Reshaping a nanobody against an Aspergillus A/B barrel protein

The surface covered by the binder is a mostly helical stretch of a stress-response A/B barrel domain-containing protein from Aspergillus. It offers a patch of alanine, phenylalanine and threonine side chains, flanked by acidic residues and histidines. The binder is a nanobody, and both chains are numbered sequentially, without an antibody numbering scheme. All structures and binding outcomes here are computed predictions, untested by experiment.

Target sequence: MPVYHIALFKLKSDADPKSVRQWQDLAHAMVGKVPGLLELQAGPPVELTAPMAKGYDMGVVVLVDYVETLATFFTHPSHDEVHELYMQVCEQGSTIGYDIEF

Starting binder: QVQLVESGGGLVQPGGSLRLSCVASGFTSSNFILNWFRQAPGKEREFVAGVISGSGRTYYADSVKGRFTVSRDDAKNTVYLQMNSLKPEDTGVYYCKRFDLDLYDGLWGQGTQVTVSS

This is the structural model for those sequences.
């Protein structure tokens, strides 16, 4: 059964916009490198519903073919550089993860 | 402070067995994923097998199913990879990777060499 992995992030107040963009680009580039990773989208809250984001600045939605693919996704070597940028631009400890199997 | 150390690699003949250990220290969370990867010379690291700490569920690459088994000793903070019926294509450096689901952070071990040759 496929899974959506949904993660919400708060950016650091001094986050470098170039690093945020690089983070998004490298995350998207994981598609095709991780077996079973079907799609990844990342972006800030849309203007219309931004008040509903409750202070979160970035959302990532990942589609994988099976729940075990998430374990591979989080530990895959291509995730290392993505994670390094995450550590640079995001507040630690506030990240929300919410996964939906369908 | 946090550390992962692999051990148990060596030289073994085809059909032989080895048990690898991945010992974790300094981690404050018990909610993690631990996967074994391997890397043959000139190739990328490939997934071998893993375990999800919460459910205890283990999972395996097709190439190792039925031959390799992941197990845990939580008192020793250790995850094992039992490798049976070893083949020359199993040769490589074996790494453990731990991803902490509470801290959203990952760490690689330094690797242990496994060589299967006659």

1. Binder Ile33, in the CDR1 loop, rests against target Ala71. What would you expect from I33F? Expect stronger binding, probably. Phe33 keeps the contact with Ala71 and also reaches target Phe74, so the larger ring may cover more of this nonpolar patch. The mutant becomes the baseline, the best design so far, on which further changes are made.

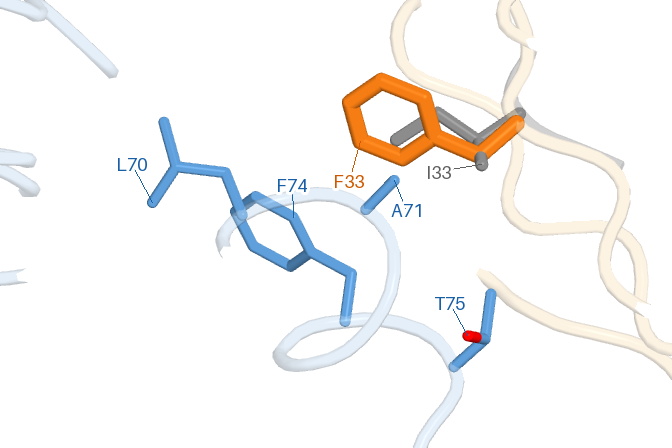
I33F, with the old side chain in gray, the new one in orange, and target Leu70, Ala71, Phe74 and Thr75 in blue. Only one of the repeated predictions is pictured each time, with dashes for its possible hydrogen bonds; the description keeps to bonds found in a majority of the models.

2. Binder Gly106, in CDR3, only grazes target His83. Is G106Q an upgrade over the baseline? No, it's a large predicted downgrade. Gln106 hydrogen-bonds to target His79 and Asp80 and lies against His83, so the contacts do not explain the loss. The loop may need glycine's small size or backbone freedom.

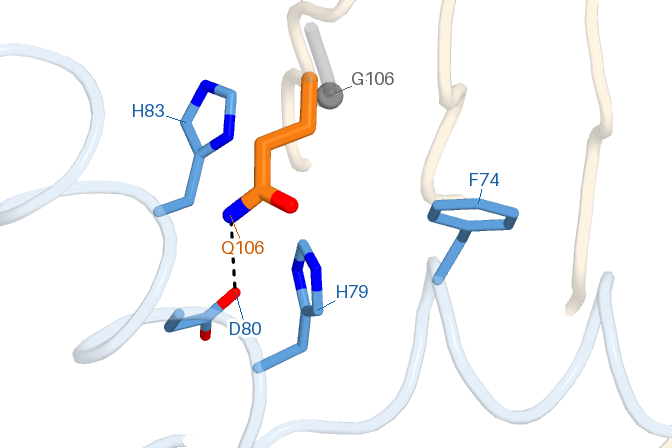
G106Q beside target Phe74, His79, Asp80 and His83.

3. Binder Arg57, in CDR2, forms a salt bridge with target Glu68, while binder Asp105, in CDR3, hydrogen-bonds to target His83. Is R57H/D105A predicted to improve on the baseline? No, it is a long step backward. His57 holds Glu68 with a hydrogen bond in place of the salt bridge, and Ala105 scarcely reaches His83. Binder Phe47 also loses target Thr72. Either change could be responsible.

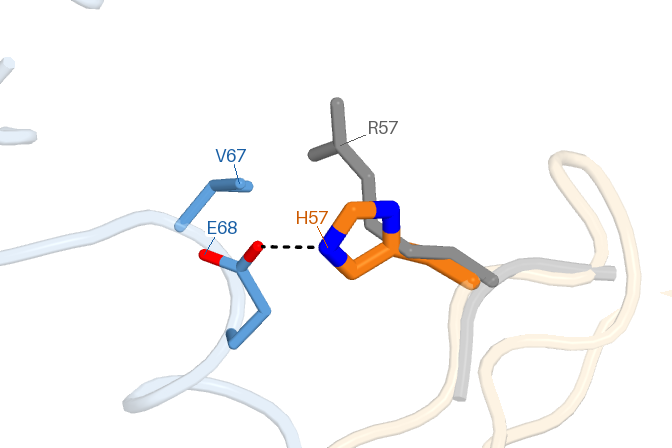
R57H beside target Val67 and Glu68.

4. Binder Phe33 covers target Ala71 and Phe74, binder Arg57 pairs with target Glu68, and Tyr104 in CDR3 touches target Phe9, Phe74, His83 and Tyr86. Would F33E/R57Y/Y104R bind any differently from the baseline? Yes, far more weakly in the prediction. No reliable bound arrangement emerges, so its contacts are unknown. Placing charges against largely nonpolar surface is a plausible cause.

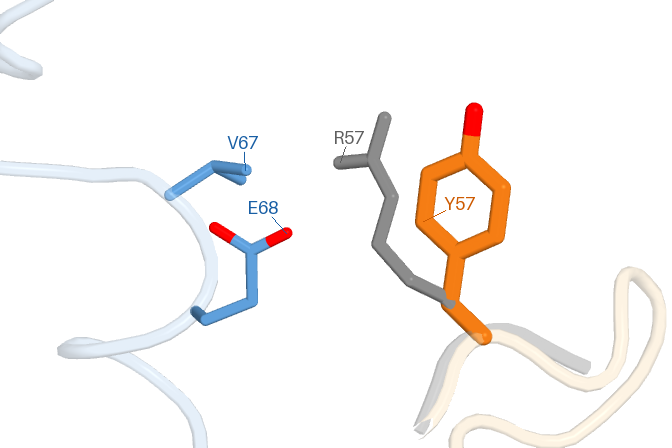
R57Y near target Val67 and Glu68, with the mutant laid onto the baseline's pose.

5. Binder Arg57 and its CDR2 neighbor Tyr59 both meet target Glu68, the tyrosine also touches target Ala71, and binder Gly106 skims target His83. Will the target be bound less tightly after R57K/Y59M/G106K? Yes, less tightly, according to the model. Lys57 and Met59 preserve the old contacts, and Lys106 gains a salt bridge to target Asp80. However, binder Trp108 loses its hydrogen bond to Asp80 and its contact with target Pro77, suggesting that the new lysine displaces an existing partner.

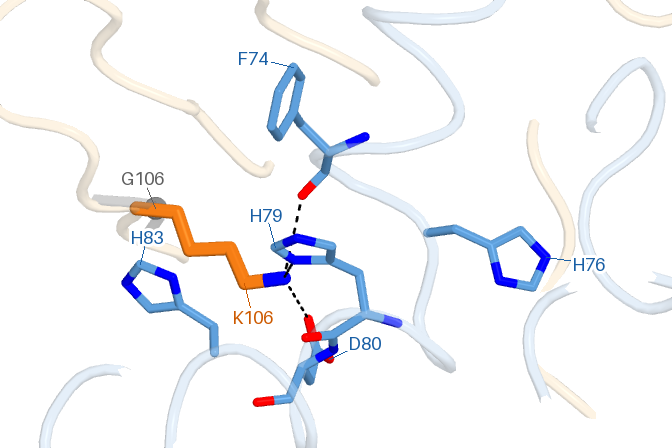
G106K among target Phe74, His76, His79, Asp80 and His83.

6. In CDR1, Phe33 lies on target Ala71 and Phe74, and Asn35 hydrogen-bonds to target Thr75 and the backbone of Ala71. In CDR2, Ile52 brushes target Glu68. Does F33W/N35S/I52F weaken binding? Yes, predicted binding falls sharply. Trp33 loses Phe74, Ser35 keeps only Thr75, and Phe52 finds no stable partner. Tryptophan may be too bulky at position 33, although this mutant does not isolate it.

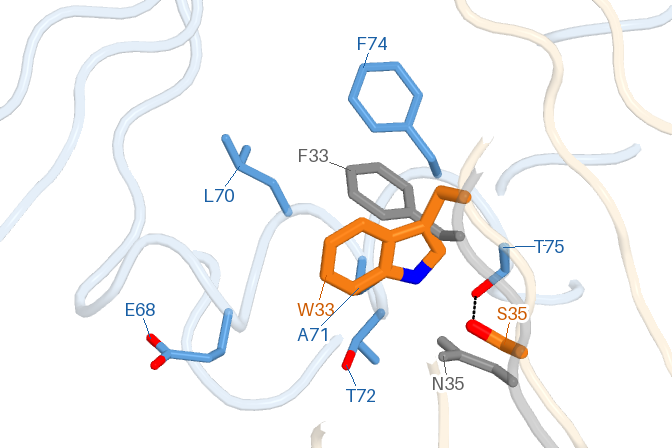
F33W/N35S facing target Ala71, Thr72, Phe74 and Thr75.

7. Binder Arg57 is salt-bridged to target Glu68, and binder Gly106 hardly meets target His83. What would you expect from R57H/G106R? Expect weaker binding, likely. His57 trades the salt bridge for a hydrogen bond, and binder Phe47 loses target Thr72. Arg106 forms salt bridges with target Asp80 and Glu84, but exposed charge pairs compete with water and may return too little to cover the losses.

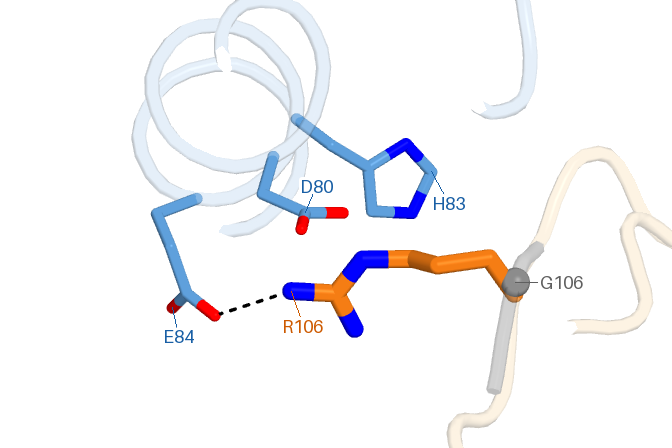
G106R beside target Asp80, His83 and Glu84.

8. In CDR3, Phe99 leans on target Phe74, Asp105 hydrogen-bonds to target His83, and Gly106 sits at the edge of that histidine. Is F99L/D105T/G106R an upgrade? No, it's a severe predicted downgrade. The model cannot place this binder with confidence. Losing an aromatic ring, a charge and a glycine together may disturb the loop's fit.

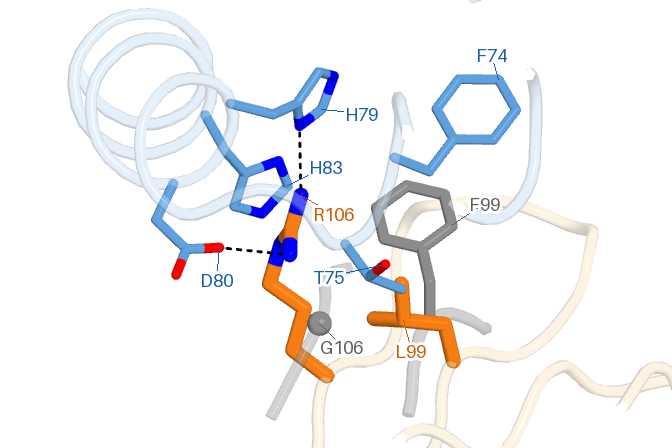
F99L/G106R with target Phe74, Thr75, His79, Asp80 and His83.

9. Binder Tyr59 lies against target Glu68 and Ala71, while binder Asp105 bonds to target His83 and binder Gly106 just grazes it. Is Y59G/D105W/G106K predicted to be an improvement? No, it is a major step backward. There is no dependable complex to inspect. The mutant removes a contacting ring from CDR2 and adds bulk to CDR3, and either could spoil the fit.

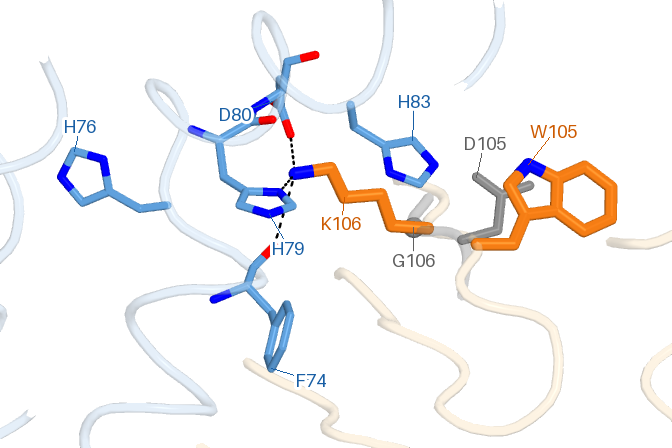
D105W/G106K with target Phe74, His76, His79, Asp80 and His83.

10. Binder Phe33 touches target Ala71 and Phe74, and binder Asp105 hydrogen-bonds to target His83. Would F33I/D105F bind any differently? Yes, more weakly, as modelled. Ile33 reaches both of the ring's partners here, while Phe105 settles against target Met87 and the backbone of binder Gly106 takes over the bond to His83. Binder Phe47 loses target Thr72. Undoing the earlier gain at position 33 probably contributes, though the two changes are not separated.

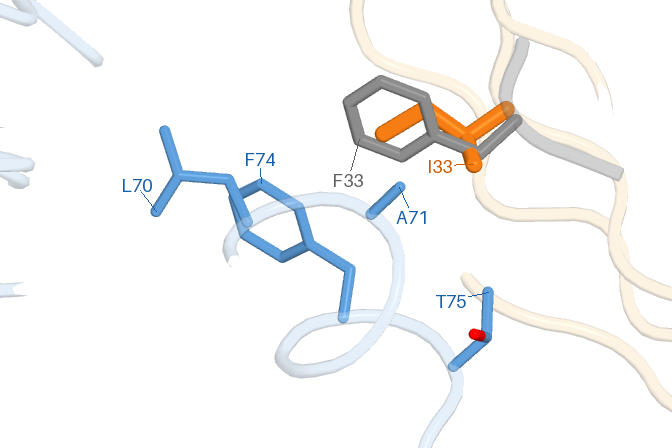
F33I beside target Leu70, Ala71, Phe74 and Thr75.

11. Binder Ile52 barely reaches target Glu68, binder Tyr59 covers target Glu68 and Ala71, and binder Phe99 meets target Phe74. Will the target be bound less tightly after I52F/Y59H/F99W? No, more tightly, by prediction. Phe52 now rests on Glu68 and Ala71, His59 retains Glu68, and Trp99 spans target Phe74, His79 and His83. The larger rings at 52 and 99 plausibly fill out the interface. All three changes enter the baseline.

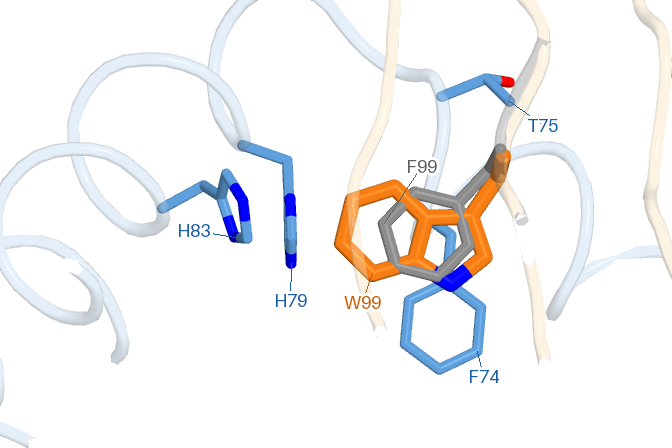
F99W beside target Phe74, Thr75, His79 and His83.

12. Binder Phe33 sits on target Ala71 and Phe74, and binder Asn35 bonds to target Thr75 and the Ala71 backbone. Does F33M/N35S weaken binding? No, it is predicted to strengthen it. Met33 adds target Leu70 to the existing contacts, while Ser35 keeps the Thr75 bond and gives up the other. Binder Tyr104 loses Phe74. A flexible side chain with a smaller neighbor may follow the helix more closely, and the pair joins the baseline.

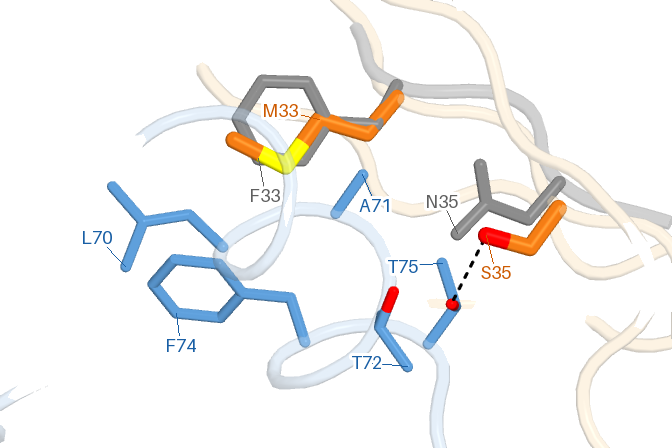
F33M/N35S facing target Leu70, Ala71, Thr72, Phe74 and Thr75.

13. Binder Met33 touches target Leu70, Ala71 and Phe74, and binder Arg57 pairs with target Glu68. Binder Tyr104 lies against target Phe9, His83, Tyr86 and Thr95. What would you expect from M33I/R57I/Y104L? Expect stronger binding, probably. Ile33 covers target Ala71, Phe74 and Thr75, Ile57 meets Glu68 without a salt bridge, and Leu104 keeps Thr95 and a backbone hydrogen bond to His83. Binder Asp105 loses its bond to His83, but binder Phe52 gains Leu70 and binder Leu101 gains Phe74. Closer nonpolar packing may outweigh the losses. This mutant becomes the baseline.

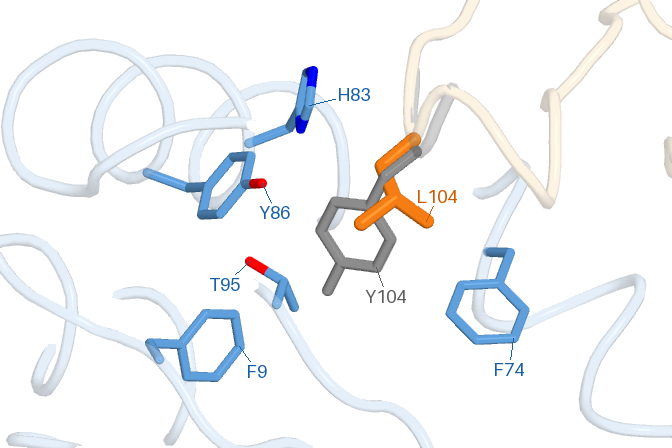
Y104L among target Phe9, Phe74, His83, Tyr86 and Thr95.

14. Binder Ile33 covers target Ala71, Phe74 and Thr75, and binder Phe52 covers target Glu68, Leu70 and Ala71. Would I33T/F52L bind any differently? Yes, the computed binding is much weaker. No trustworthy placement is found. Both side chains shrink and one turns polar, which may undermine the packing around Ala71.

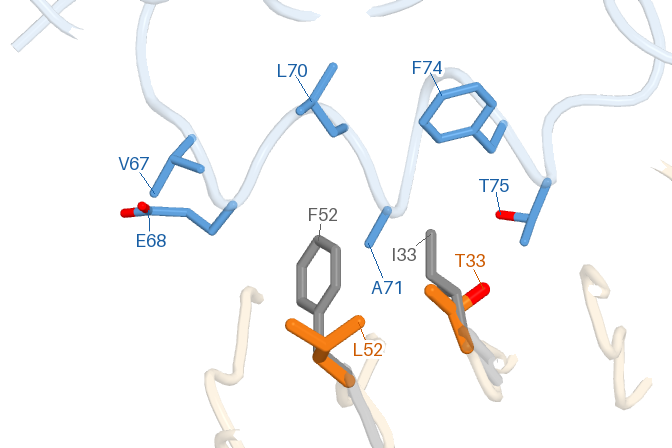
I33T/F52L laid onto the baseline's pose, near target Glu68, Leu70, Ala71, Phe74 and Thr75.

15. Binder Thr58, in CDR2, makes only glancing contact with target Glu68. Will the target be bound less tightly after T58R? No, about equally tightly in the model. Arg58 remains just as peripheral, so its charge presumably has little chance to pair with the glutamate. The baseline keeps threonine.

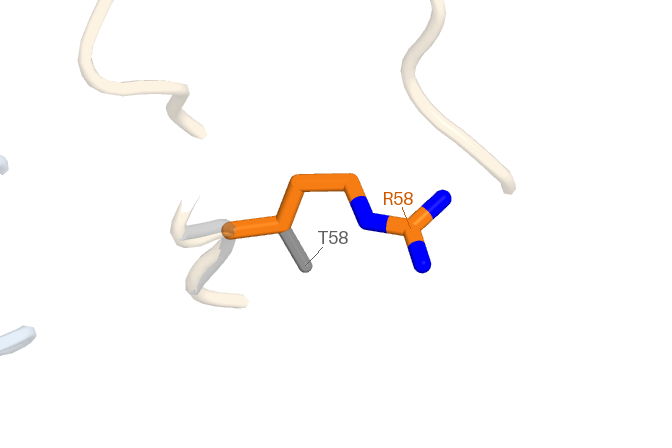
T58R, with no target residue close enough to be drawn.

16. Binder Ser35 bonds to target Thr75, binder His59 touches target Glu68, and binder Trp99 spans target Phe74, His79 and His83. Does S35N/H59Y/W99F, which restores three starting residues, weaken binding? Yes, and the predicted loss is large. Asn35 and Tyr59 regain target Ala71, and binder Asp105 bonds to His83 again. Yet Phe99 misses both histidines and binder Phe52 loses target Leu70, suggesting that this packing is worth more than the recovered hydrogen bonds.

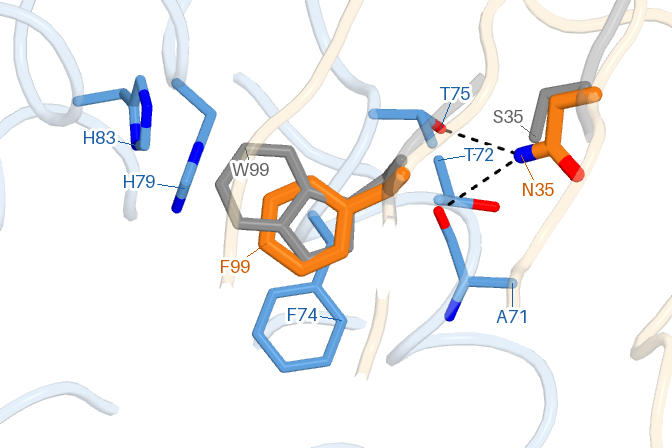
S35N/W99F with target Ala71, Phe74, Thr75, His79 and His83.

17. Binder Ser35 hydrogen-bonds to target Thr75, while binder Asp105 now only skims target His83. Is S35T/D105G an upgrade? No, it's a predicted downgrade. Both new residues keep the old contacts, but binder Leu101 loses target Phe74. Threonine's extra methyl group might crowd the interface, or glycine might loosen CDR3; the contacts do not settle which.

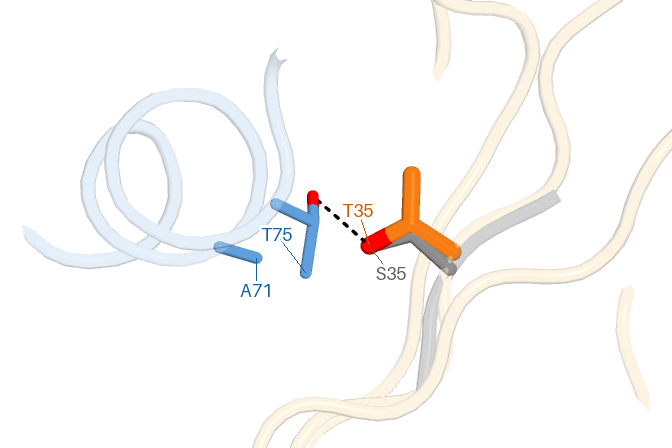
S35T beside target Ala71 and Thr75.

18. Binder Trp99 rests on target Phe74, His79 and His83, and binder Leu104 touches target Thr95 while its backbone bonds to His83. Is W99Y/L104T predicted to improve on the baseline? No, it is a big step backward. Tyr99 no longer reaches His83, and Thr104 keeps the backbone bond but exchanges Thr95 for target Tyr86. Two smaller, more polar side chains probably bury this surface less well.

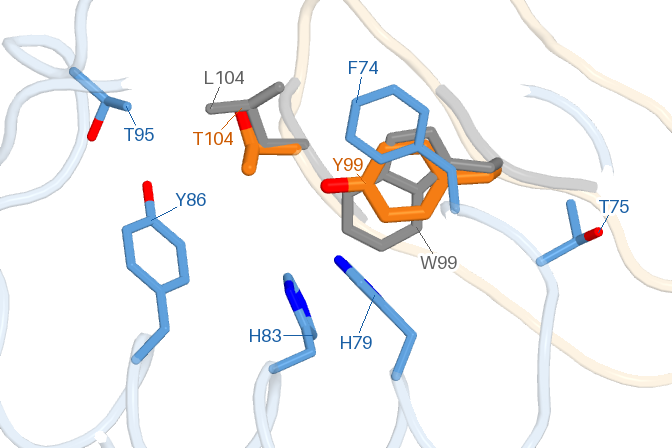
W99Y/L104T with target Phe74, His79, His83, Tyr86 and Thr95.

The best design overall is mutant 13, which has a confidently modelled interface and is predicted to bind far better than the starting nanobody. It carries N35S/I52F/R57I/Y59H/F99W/Y104L, with position 33 back at isoleucine.

Final binder: QVQLVESGGGLVQPGGSLRLSCVASGFTSSNFILSWFRQAPGKEREFVAGVFSGSGITHYADSVKGRFTVSRDDAKNTVYLQMNSLKPEDTGVYYCKRWDLDLLDGLWGQGTQVTVSS

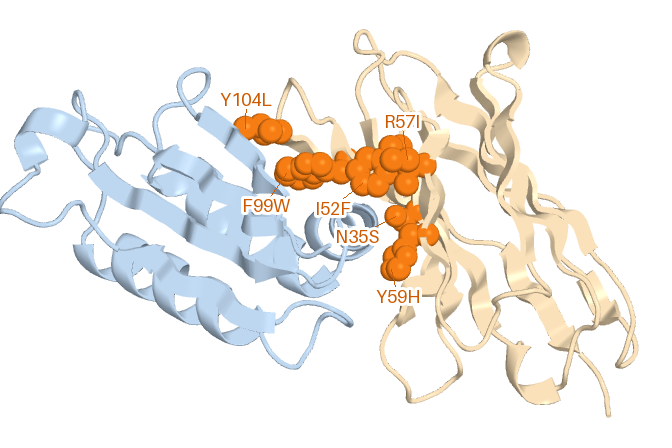
The final complex, with the target in pale blue, the binder in pale orange, and side chains that differ from the start as orange spheres.

What does this target want from a binder? The predictions favor close nonpolar coverage of target Leu70, Ala71 and Phe74. On the binder, that means a hydrophobic residue at 33 (isoleucine, methionine or phenylalanine, depending on its neighbors), phenylalanine at 52, leucine at 101, and tryptophan at 99, which also reaches target His79 and His83. Binder Ile57, His59 and Leu104 suit the edges, and a salt bridge to target Glu68 is dispensable in that combination. Most changes arrive in groups, so their individual shares are uncertain.

The favored polar contacts join binder Ser35 to target Thr75, and binder Lys97 and Trp108 to target Asp80. The binder's framework residues Phe37, Arg45 and Phe47 cover target Thr72 and the stretch from Thr75 to Pro77, although no mutant tests them.

The predictions argue against replacing binder Gly106 with a long polar or charged side chain, even one that adds hydrogen bonds or salt bridges. They also disfavor the combinations that put glutamate, threonine or tryptophan at 33, shrink 52 or 99, or replace Asp105. On this surface, a close fit appears to matter more than extra polar contacts.